The target is a DUF695 domain-containing protein from Pseudomonadota.

Target sequence: MAQAEDTWTVGKMNIMGKPVIYKFMSQLPDITIQKKLPWLTVISWKYDGSTNNGMPVSSDNKQMIALEDGLEEISGEESIYLPAYTATGNDLKEFVFYISDRDAFIDKLNESLSSHSSYPIEINFYKDEEWSDLTKLLYDFKGS

Starting nanobody, numbered sequentially along the chain: EVQLVESGGGLVQAGGSLRLSCVASGIPFISGYNAWYRQPPGNERDWVATIVNSDPSYADSVKGRFTVSRDNAKNTLYLQMNSLEPEDTATYYCWDFRRDIWGQGTLVTVSS

Folding the sequences together gives this model.
């Protein structure tokens, strides 16, 4: 299997007057990959950004990096998941994926995080067969 | 195309109830961070209620009377409004944090 495109872009938006920092895939993957991954998966972490203009304080950020490292270790699973972007700002951190199967993803996530402490996260799944969420994000940053 | 569509507004007598719905089309509710705002006639948009994941918050003026909820399977945000008062008269908007998008609004008129 050829190596997938892994170029990432960093961008900033202002939402309700506060910065939100995105790190996202620079382009959509091939359409055949998109069709295998119909589930938009959002791992979200509500934090207290009130003292830092909506951004996480250092202690929260260190834990978020630890979680991100664990998420990145779900390797070799392109047929099961593909990381799409992260968003940080306005009291919310999101790790966003497109995945093939919800139960399989949860199993892999639990395996990867088995040695980690608990994180204050919620996981939500949304059907997005057209990859409209990442497409909109790419469009928004091309227009700015 | 990404849209939020509110419904359920209308004319109601003081003391009555309404349930507003907001359905997302073209995108899911992906952040779990959604809100209701309202714009009384001739005034600025005021915050009403927010839900982040499973955690709702309310403006003081609506606490105990309004309940925000979300059904992620139906991609729908709700606002249950009870004990309505004339000062609740406004166009109600749903908002999605992820893309900073608003619906077109649904008018609620509470007669005395």
């Amino acid at each position: 299997m050829a190596q997938a495109e892994d170029t990432w872009t960093v961008g900033k938006m202002n939402i309700m007057g506060k910065p939100v920092i995105y790190k996202f895939m620079s382009q959509l993957p091939d359409i055949t990959i998109q069709k295998k991954l119909p589930w938009l998966t959002v791992i979200s972490w509500k934090y207290d950004g009130s003292t830092n203009n909506g951004m996480p304080v250092s202690s929260d950020n260190k834990q978020m990096i630890a979680l991100e490292d664990g998420l990145e270790e779900i390797s070799g699973e392109e047929s099961i998941y593909l990381p799409a972007y992260t968003a940080t700002g306005n009291d919310l951190k999101e790790f966003v994926f497109y995945i093939s199967d919800r139960d399989a993803f949860i199993d892999k996530l639990n395996e990867s995080l088995s040695s980690h402490s608990s994180y204050p996260i919620e996981i939500n799944f949304y059907k997005d067969e057209e990859w409209s969420d990442l497409t909109k994000l790419l469009y928004d940053f091309k227009g700015s | 195309e990404v849209q939020l569509v509110e419904s359920g507004g209308g004319l109601v007598q003081a003391g009555g109830s309404l349930r507003l719905s907001c359905v997302a089309s073209g995108i899911p509710f992906i952040s779990g961070y959604n809100a209701w705002y309202r714009q009384p006639p001739g005034n600025e948009r005021d915050w009403v209620a927010t839900i982040v994941n499973s955690d709702p918050s309310y403006a003081d003026s609506v606490k105990g009377r309004f309940t925000v909820s979300r059904d992620n399977a139906k991609n729908t945000l709700y606002l249950q409004m009870n004990s309505l008062e004339p000062e609740d008269t406004a166009t109600y908007y749903c908002w999605d944090f992820r893309r900073d998008i608003w619906g077109q609004g649904t008018l609620v008129t509470v007669s005395s």

All structures and binding effects here are predicted by computation, and none is measured at the bench.

## Mutant 1

The binder takes three replacements: phenylalanine 29 to leucine, aspartate 55 to glutamate and phenylalanine 97 to asparagine. Predicted binding is inferior to that of the starting design, the running best. Originally, the backbone of Phe29 (CDR1) hydrogen-bonds to target Tyr126, Asp55 (CDR2) pairs with target Lys46, and Phe97 (CDR3) rests against target Ile15, Val20, Asn90 and Leu92. The mutant cannot be placed reliably, so the cause is unresolved.

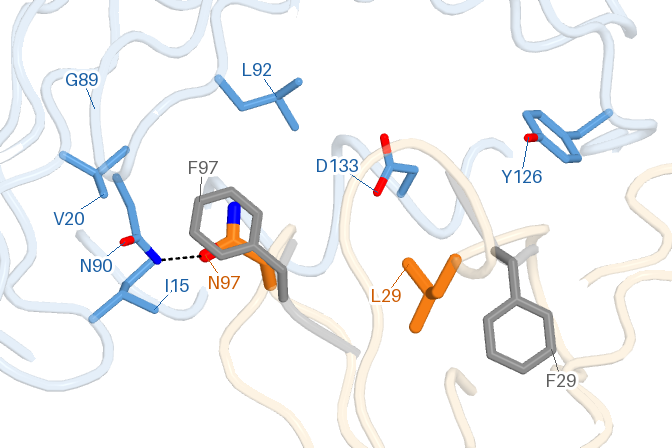
Phenylalanine 97 to asparagine and phenylalanine 29 to leucine, old side chains gray and new orange, with target residues including Leu92 and Tyr126 in blue. Only one of the repeated predictions is pictured each time, with dashes for its possible hydrogen bonds; the discussion ignores those that don't recur across predictions.

## Mutant 2

Changing tyrosine 33 to lysine, arginine 98 to serine and arginine 99 to asparagine looks like a step backward in the model. Both CDR3 arginines form salt bridges with target Asp133, Arg98 also engages target Glu94 and Tyr85, and Tyr33 leans on target Leu92. No dependable pose emerges, but losing those charge pairs plausibly contributes.

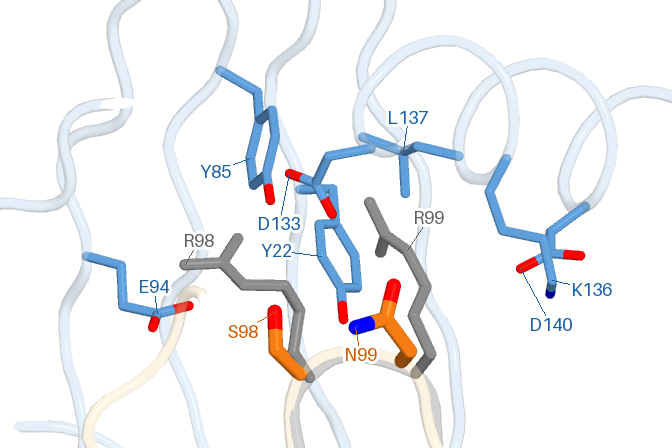
Arginine 98 to serine and arginine 99 to asparagine, overlaid on the earlier pose near target Glu94 and Asp133.

## Mutant 3

Aspartate 100 to tyrosine is predicted to be unfavorable for binding. Asp100 in CDR3 lies against target Ile15. A ring may be too bulky here, though the mutant's placement is too uncertain to tell.

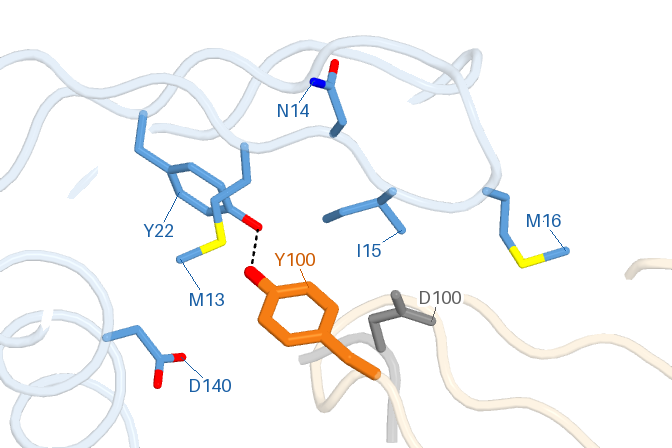
Aspartate 100 to tyrosine, near target Ile15 and Met16.

## Mutant 4

With phenylalanine 97 to valine, arginine 99 to phenylalanine and aspartate 100 to lysine, the binder is expected to underperform the running best. CDR3 gives up a ring beside target Ile15 and the charge paired with target Asp133. Either loss could matter, but the new contacts are unresolved.

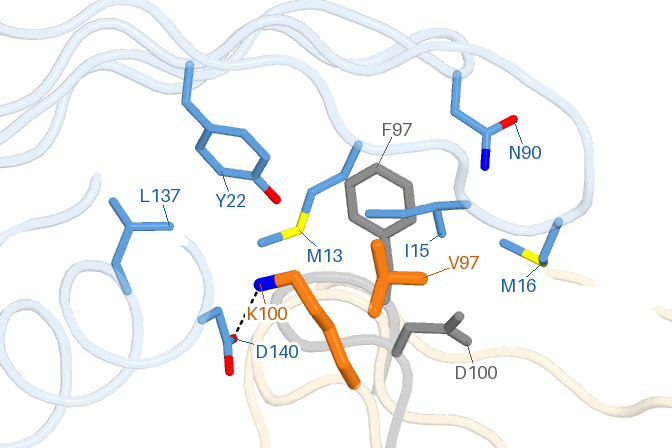
Aspartate 100 to lysine and phenylalanine 97 to valine, near target Ile15 and Asn90.

## Mutant 5

Introducing phenylalanine 97 to arginine increases predicted affinity. Arg97 keeps the contact with target Leu92 and trades the ring's other contacts for a salt bridge to target Glu94 and a hydrogen bond to the target's Gly89 backbone. Its long stem and charged tip seem to suit this partly acidic site. Nearby, binder Phe29 takes over packing on target Leu40 and Tyr126 from its neighbors. This becomes the running best.

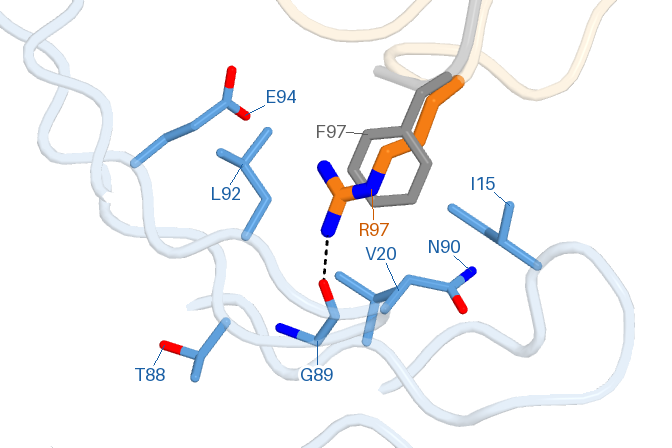
Phenylalanine 97 to arginine, with target Gly89, Leu92 and Glu94.

## Mutant 6

Compared with the running best, phenylalanine 29 to tryptophan shows essentially no change in computed affinity. Trp29 only grazes target Tyr126 and leaves target Leu40, so the contacts do not explain the tie. Phe29 stays.

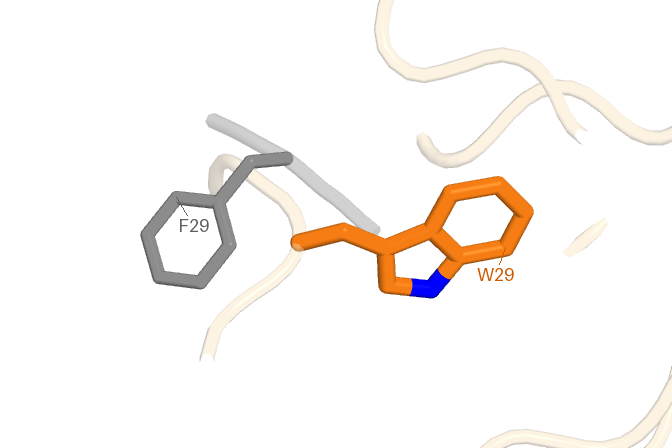
Phenylalanine 29 to tryptophan, with the old binder overlaid on the new pose and no target residue close enough to draw.

## Mutant 7

Phenylalanine 29 to tyrosine, valine 52 to isoleucine and arginine 97 to phenylalanine are set against the running best, and predicted binding is indistinguishable. Tyr29 adds target Val42, while Ile52 keeps target Lys46 but loses Leu92. Phe97 exchanges polar bonds for packing on target Ile15, Val20 and Asn90. Gains and losses may cancel, and nothing is kept.

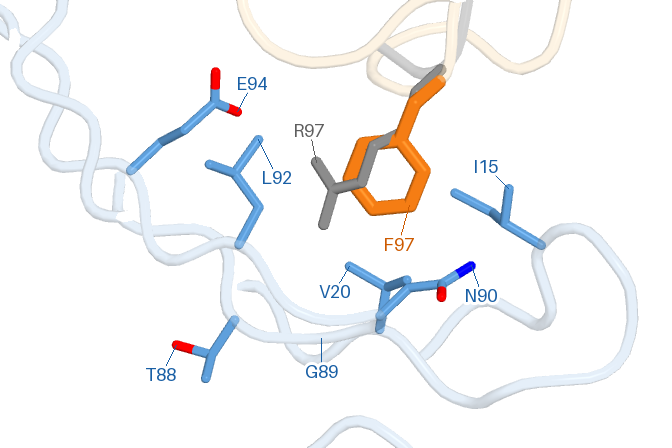
Arginine 97 to phenylalanine, with target Ile15, Val20 and Asn90.

## Mutant 8

Phenylalanine 29 to leucine looks like a wash in the model. Leu29 has no lasting hold on target Leu40 or Tyr126, but binder Arg97 gains a hydrogen bond to the target's Leu92 backbone, perhaps compensating. The running best stands.

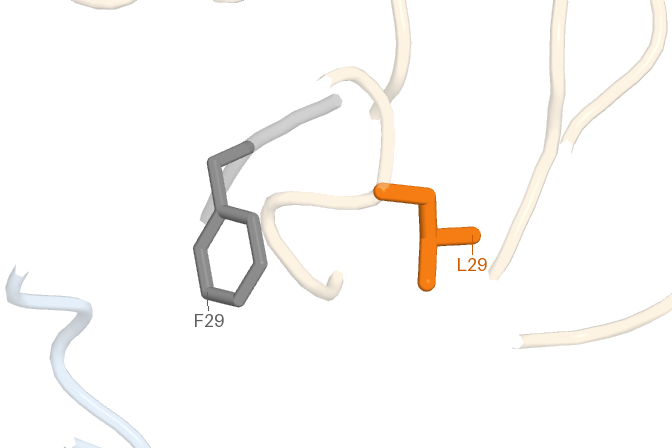
Phenylalanine 29 to leucine, with the old binder overlaid on the new pose and no target residue within drawing range.

## Mutant 9

Serine 54 to aspartate is unfavorable for predicted binding. Ser54 in CDR2 hydrogen-bonds to target Glu122. The mutant's pose is uncertain, but a carboxylate would remove a hydrogen-bond donor and probably repel the glutamate.

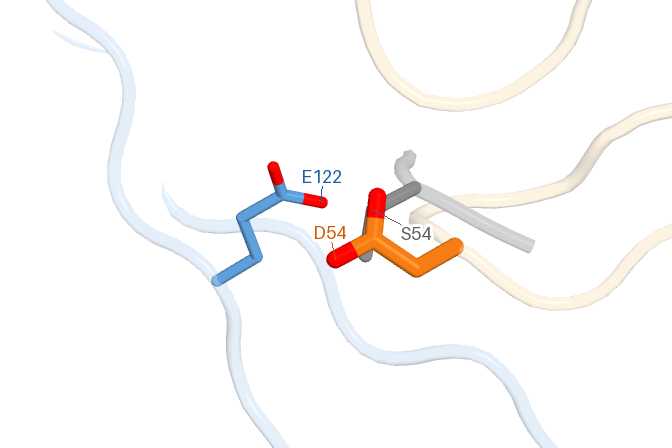
Serine 54 to aspartate, beside target Glu122.

## Mutant 10

With phenylalanine 29 to tyrosine, valine 52 to isoleucine and arginine 98 to histidine, the binder is predicted to outbind the running best. His98 gives up arginine's salt bridges but packs against and hydrogen-bonds to target Tyr85 and Asp133. Tyr29 and Ile52 retain target Tyr126 and Lys46, respectively. A compact polar ring may fit well at 98, though its effect is not isolated. All three carry forward.

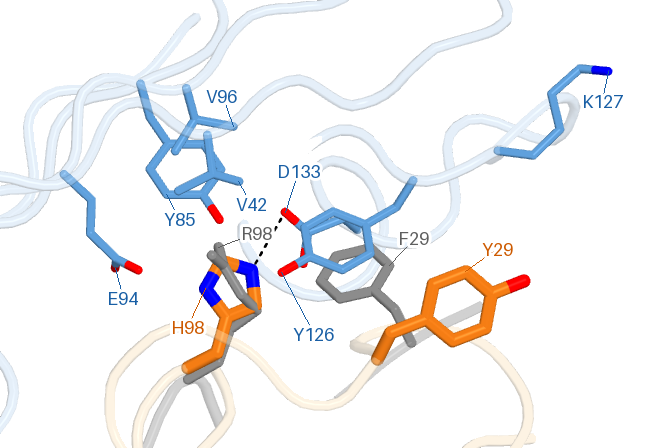
Arginine 98 to histidine and phenylalanine 29 to tyrosine, with target Tyr85, Tyr126 and Asp133.

## Mutant 11

Introducing arginine 97 to phenylalanine sharply decreases predicted affinity. A phenyl ring cannot reproduce arginine's bonds to target Gly89 and Glu94, and no trustworthy pose results. Mutant 7 tolerates Phe97 alongside Arg98, hinting that a positive partner for Glu94 matters in these backgrounds.

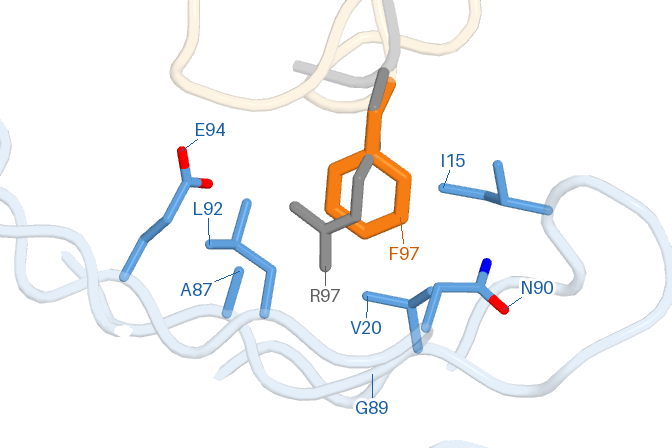
Arginine 97 to phenylalanine, near target Gly89 and Glu94.

## Mutant 12

Against the running best, glycine 32 to alanine shows a large gain in computed affinity. Gly32 in CDR1 has no stable contact, whereas Ala32 brushes target Ser44, Leu92 and Glu94, and binder Asn53 gains a hydrogen bond to the Ser44 backbone. The methyl group may fill a small gap or steady the loop. Ala32 is kept.

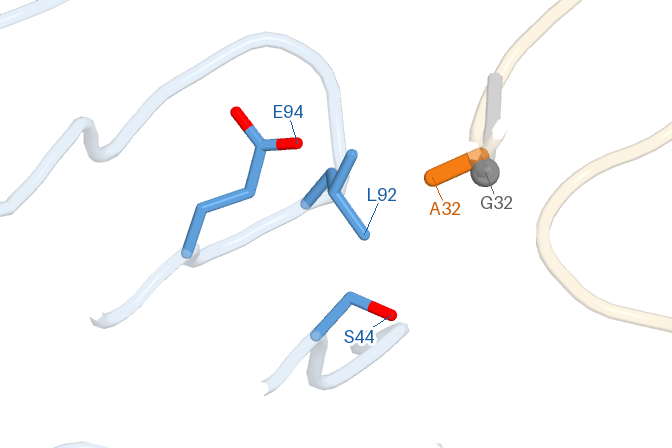
Glycine 32 to alanine, with target Ser44, Leu92 and Glu94.

## Mutant 13

Arginine 97 to phenylalanine is set against the new running best, and predicted binding is far inferior. Arg97 here bonds to target Glu94 and the backbone of target Gly89 and Leu92. Losing these links is a likely cause, although the mutant cannot be positioned with confidence.

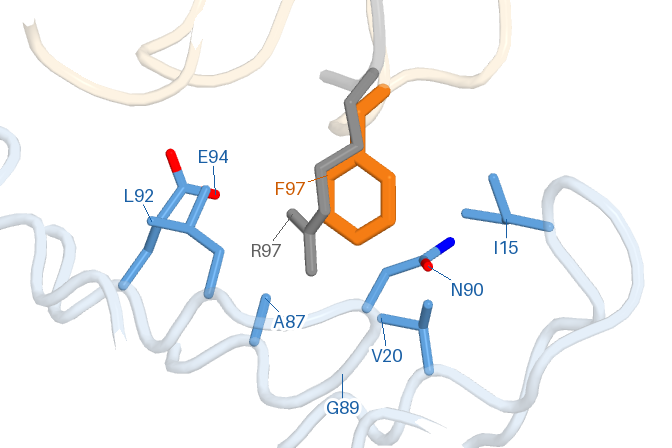
Arginine 97 to phenylalanine, with target Gly89, Leu92 and Glu94.

## Mutant 14

Tyrosine 29 to valine looks like a setback in the model. Val29 packs against target Tyr126, which Tyr29 only skims. Binder Ile30 and His98 gain contacts too, while Pro28 loses target Asp128. These shifts do not readily explain the decline.

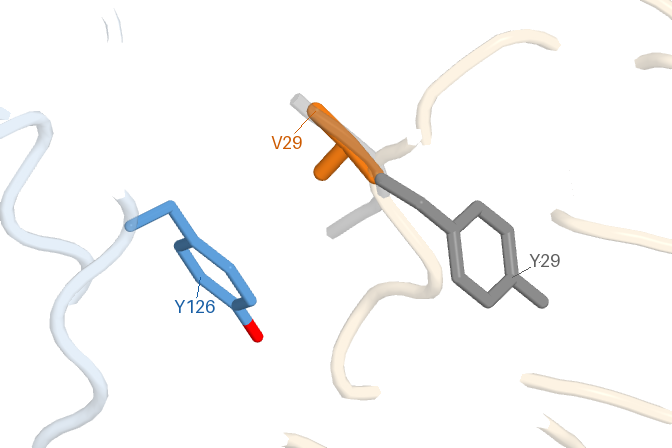
Tyrosine 29 to valine, beside target Tyr126.

## Mutant 15

Together, aspartate 55 to glycine, arginine 97 to phenylalanine and histidine 98 to arginine are strongly unfavorable for predicted binding. They remove the side chains paired with target Lys46 and Glu94 and change the partner of target Tyr85 and Asp133. Without a reliable pose, what Arg98 restores is unknown.

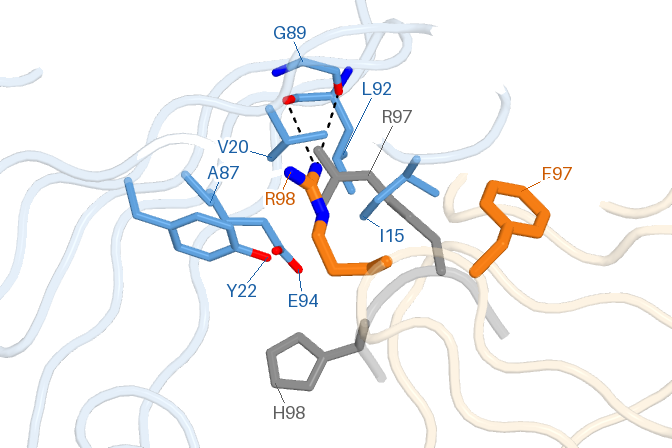
Histidine 98 to arginine and arginine 97 to phenylalanine, near target Tyr22, Leu92 and Glu94.

## Mutant 16

With isoleucine 52 to alanine, aspartate 55 to phenylalanine and arginine 99 to tyrosine, the binder is expected to fall far short of the running best. Its placement is uncertain, but neutral rings cannot keep the salt bridges to target Lys46 and Asp133, and alanine offers Lys46 less packing surface.

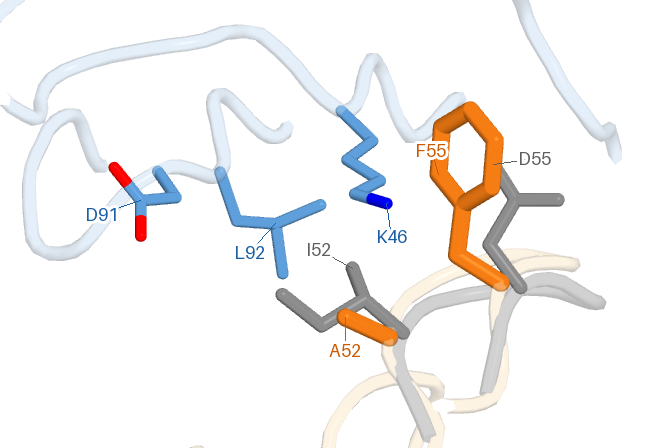
Aspartate 55 to phenylalanine and isoleucine 52 to alanine, overlaid on the earlier pose near target Lys46, Asp91 and Leu92.

## Mutant 17

Introducing tyrosine 33 to glycine, arginine 97 to phenylalanine and aspartate 100 to asparagine increases predicted affinity. Phe97 settles on target Asn90 and Leu92, both formerly touched by Tyr33, and Asn100 keeps target Ile15. Binder Ile27, Tyr29 and Ala32 gain packing on target Ser132, Val42 and Leu92, respectively. Removing one ring may make room for the other, but no mutant separates the effects. All three join the running best.

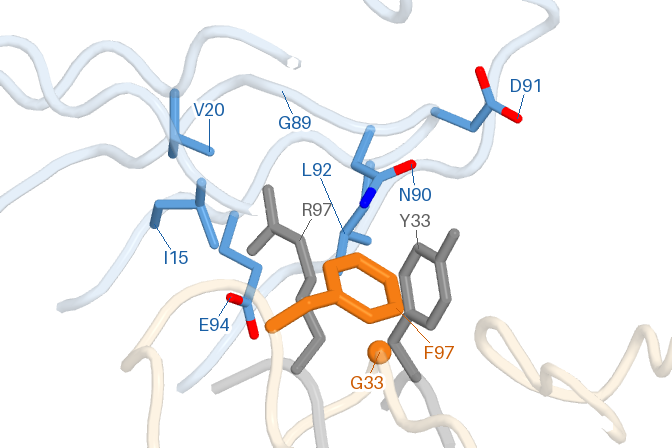
Arginine 97 to phenylalanine and tyrosine 33 to glycine, with target Asn90 and Leu92.

## Mutant 18

The binder carrying serine 54 to tyrosine, aspartate 55 to glutamate and arginine 99 to phenylalanine shows a large loss of computed affinity against the running best. The old side chains bond to target Glu122, Lys46 and Asp133, respectively. Disturbing these polar anchors together may explain the loss, though no pose is firm enough to confirm it.

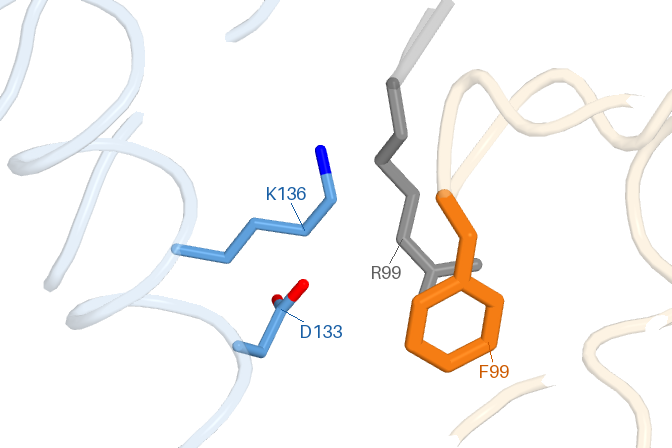
Arginine 99 to phenylalanine, near target Asp133 and Lys136.

## What the predictions favor

Mutant 17 is the overall best, with predicted binding far better than the start: EVQLVESGGGLVQAGGSLRLSCVASGIPYISAGNAWYRQPPGNERDWVATIINSDPSYADSVKGRFTVSRDNAKNTLYLQMNSLEPEDTATYYCWDFHRNIWGQGTLVTVSS

It carries Tyr29, Ala32, Gly33, Ile52, His98 and Asn100, with position 97 back to phenylalanine.

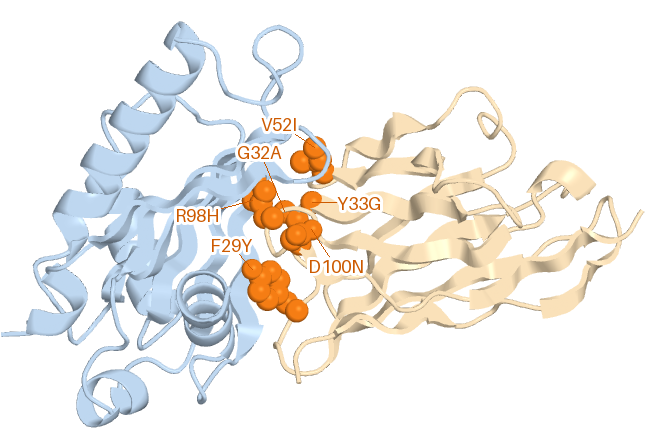
The final complex, target pale blue and binder pale orange, with side chains that differ from the start as orange spheres.

The predictions favor packing around target Leu92, supported by polar anchors. Alanine at binder position 32 gives the clearest single gain. Position 97 depends on context: arginine, reaching target Glu94, wins every direct comparison while binder Tyr33 is present, yet phenylalanine works alongside Gly33 and Asn100. In that combination, binder His98 hydrogen-bonds to Glu94. Position 29, near target Tyr126, accepts aromatics or leucine, but valine fares worse than tyrosine.

The favored anchors are binder Ser54, Asp55 and Arg99, facing target Glu122, Lys46 and Asp133, although evidence for the last two comes only from combined replacements. The predictions argue against aspartate at 54, tyrosine at 100, and combinations that strip away these salt bridges.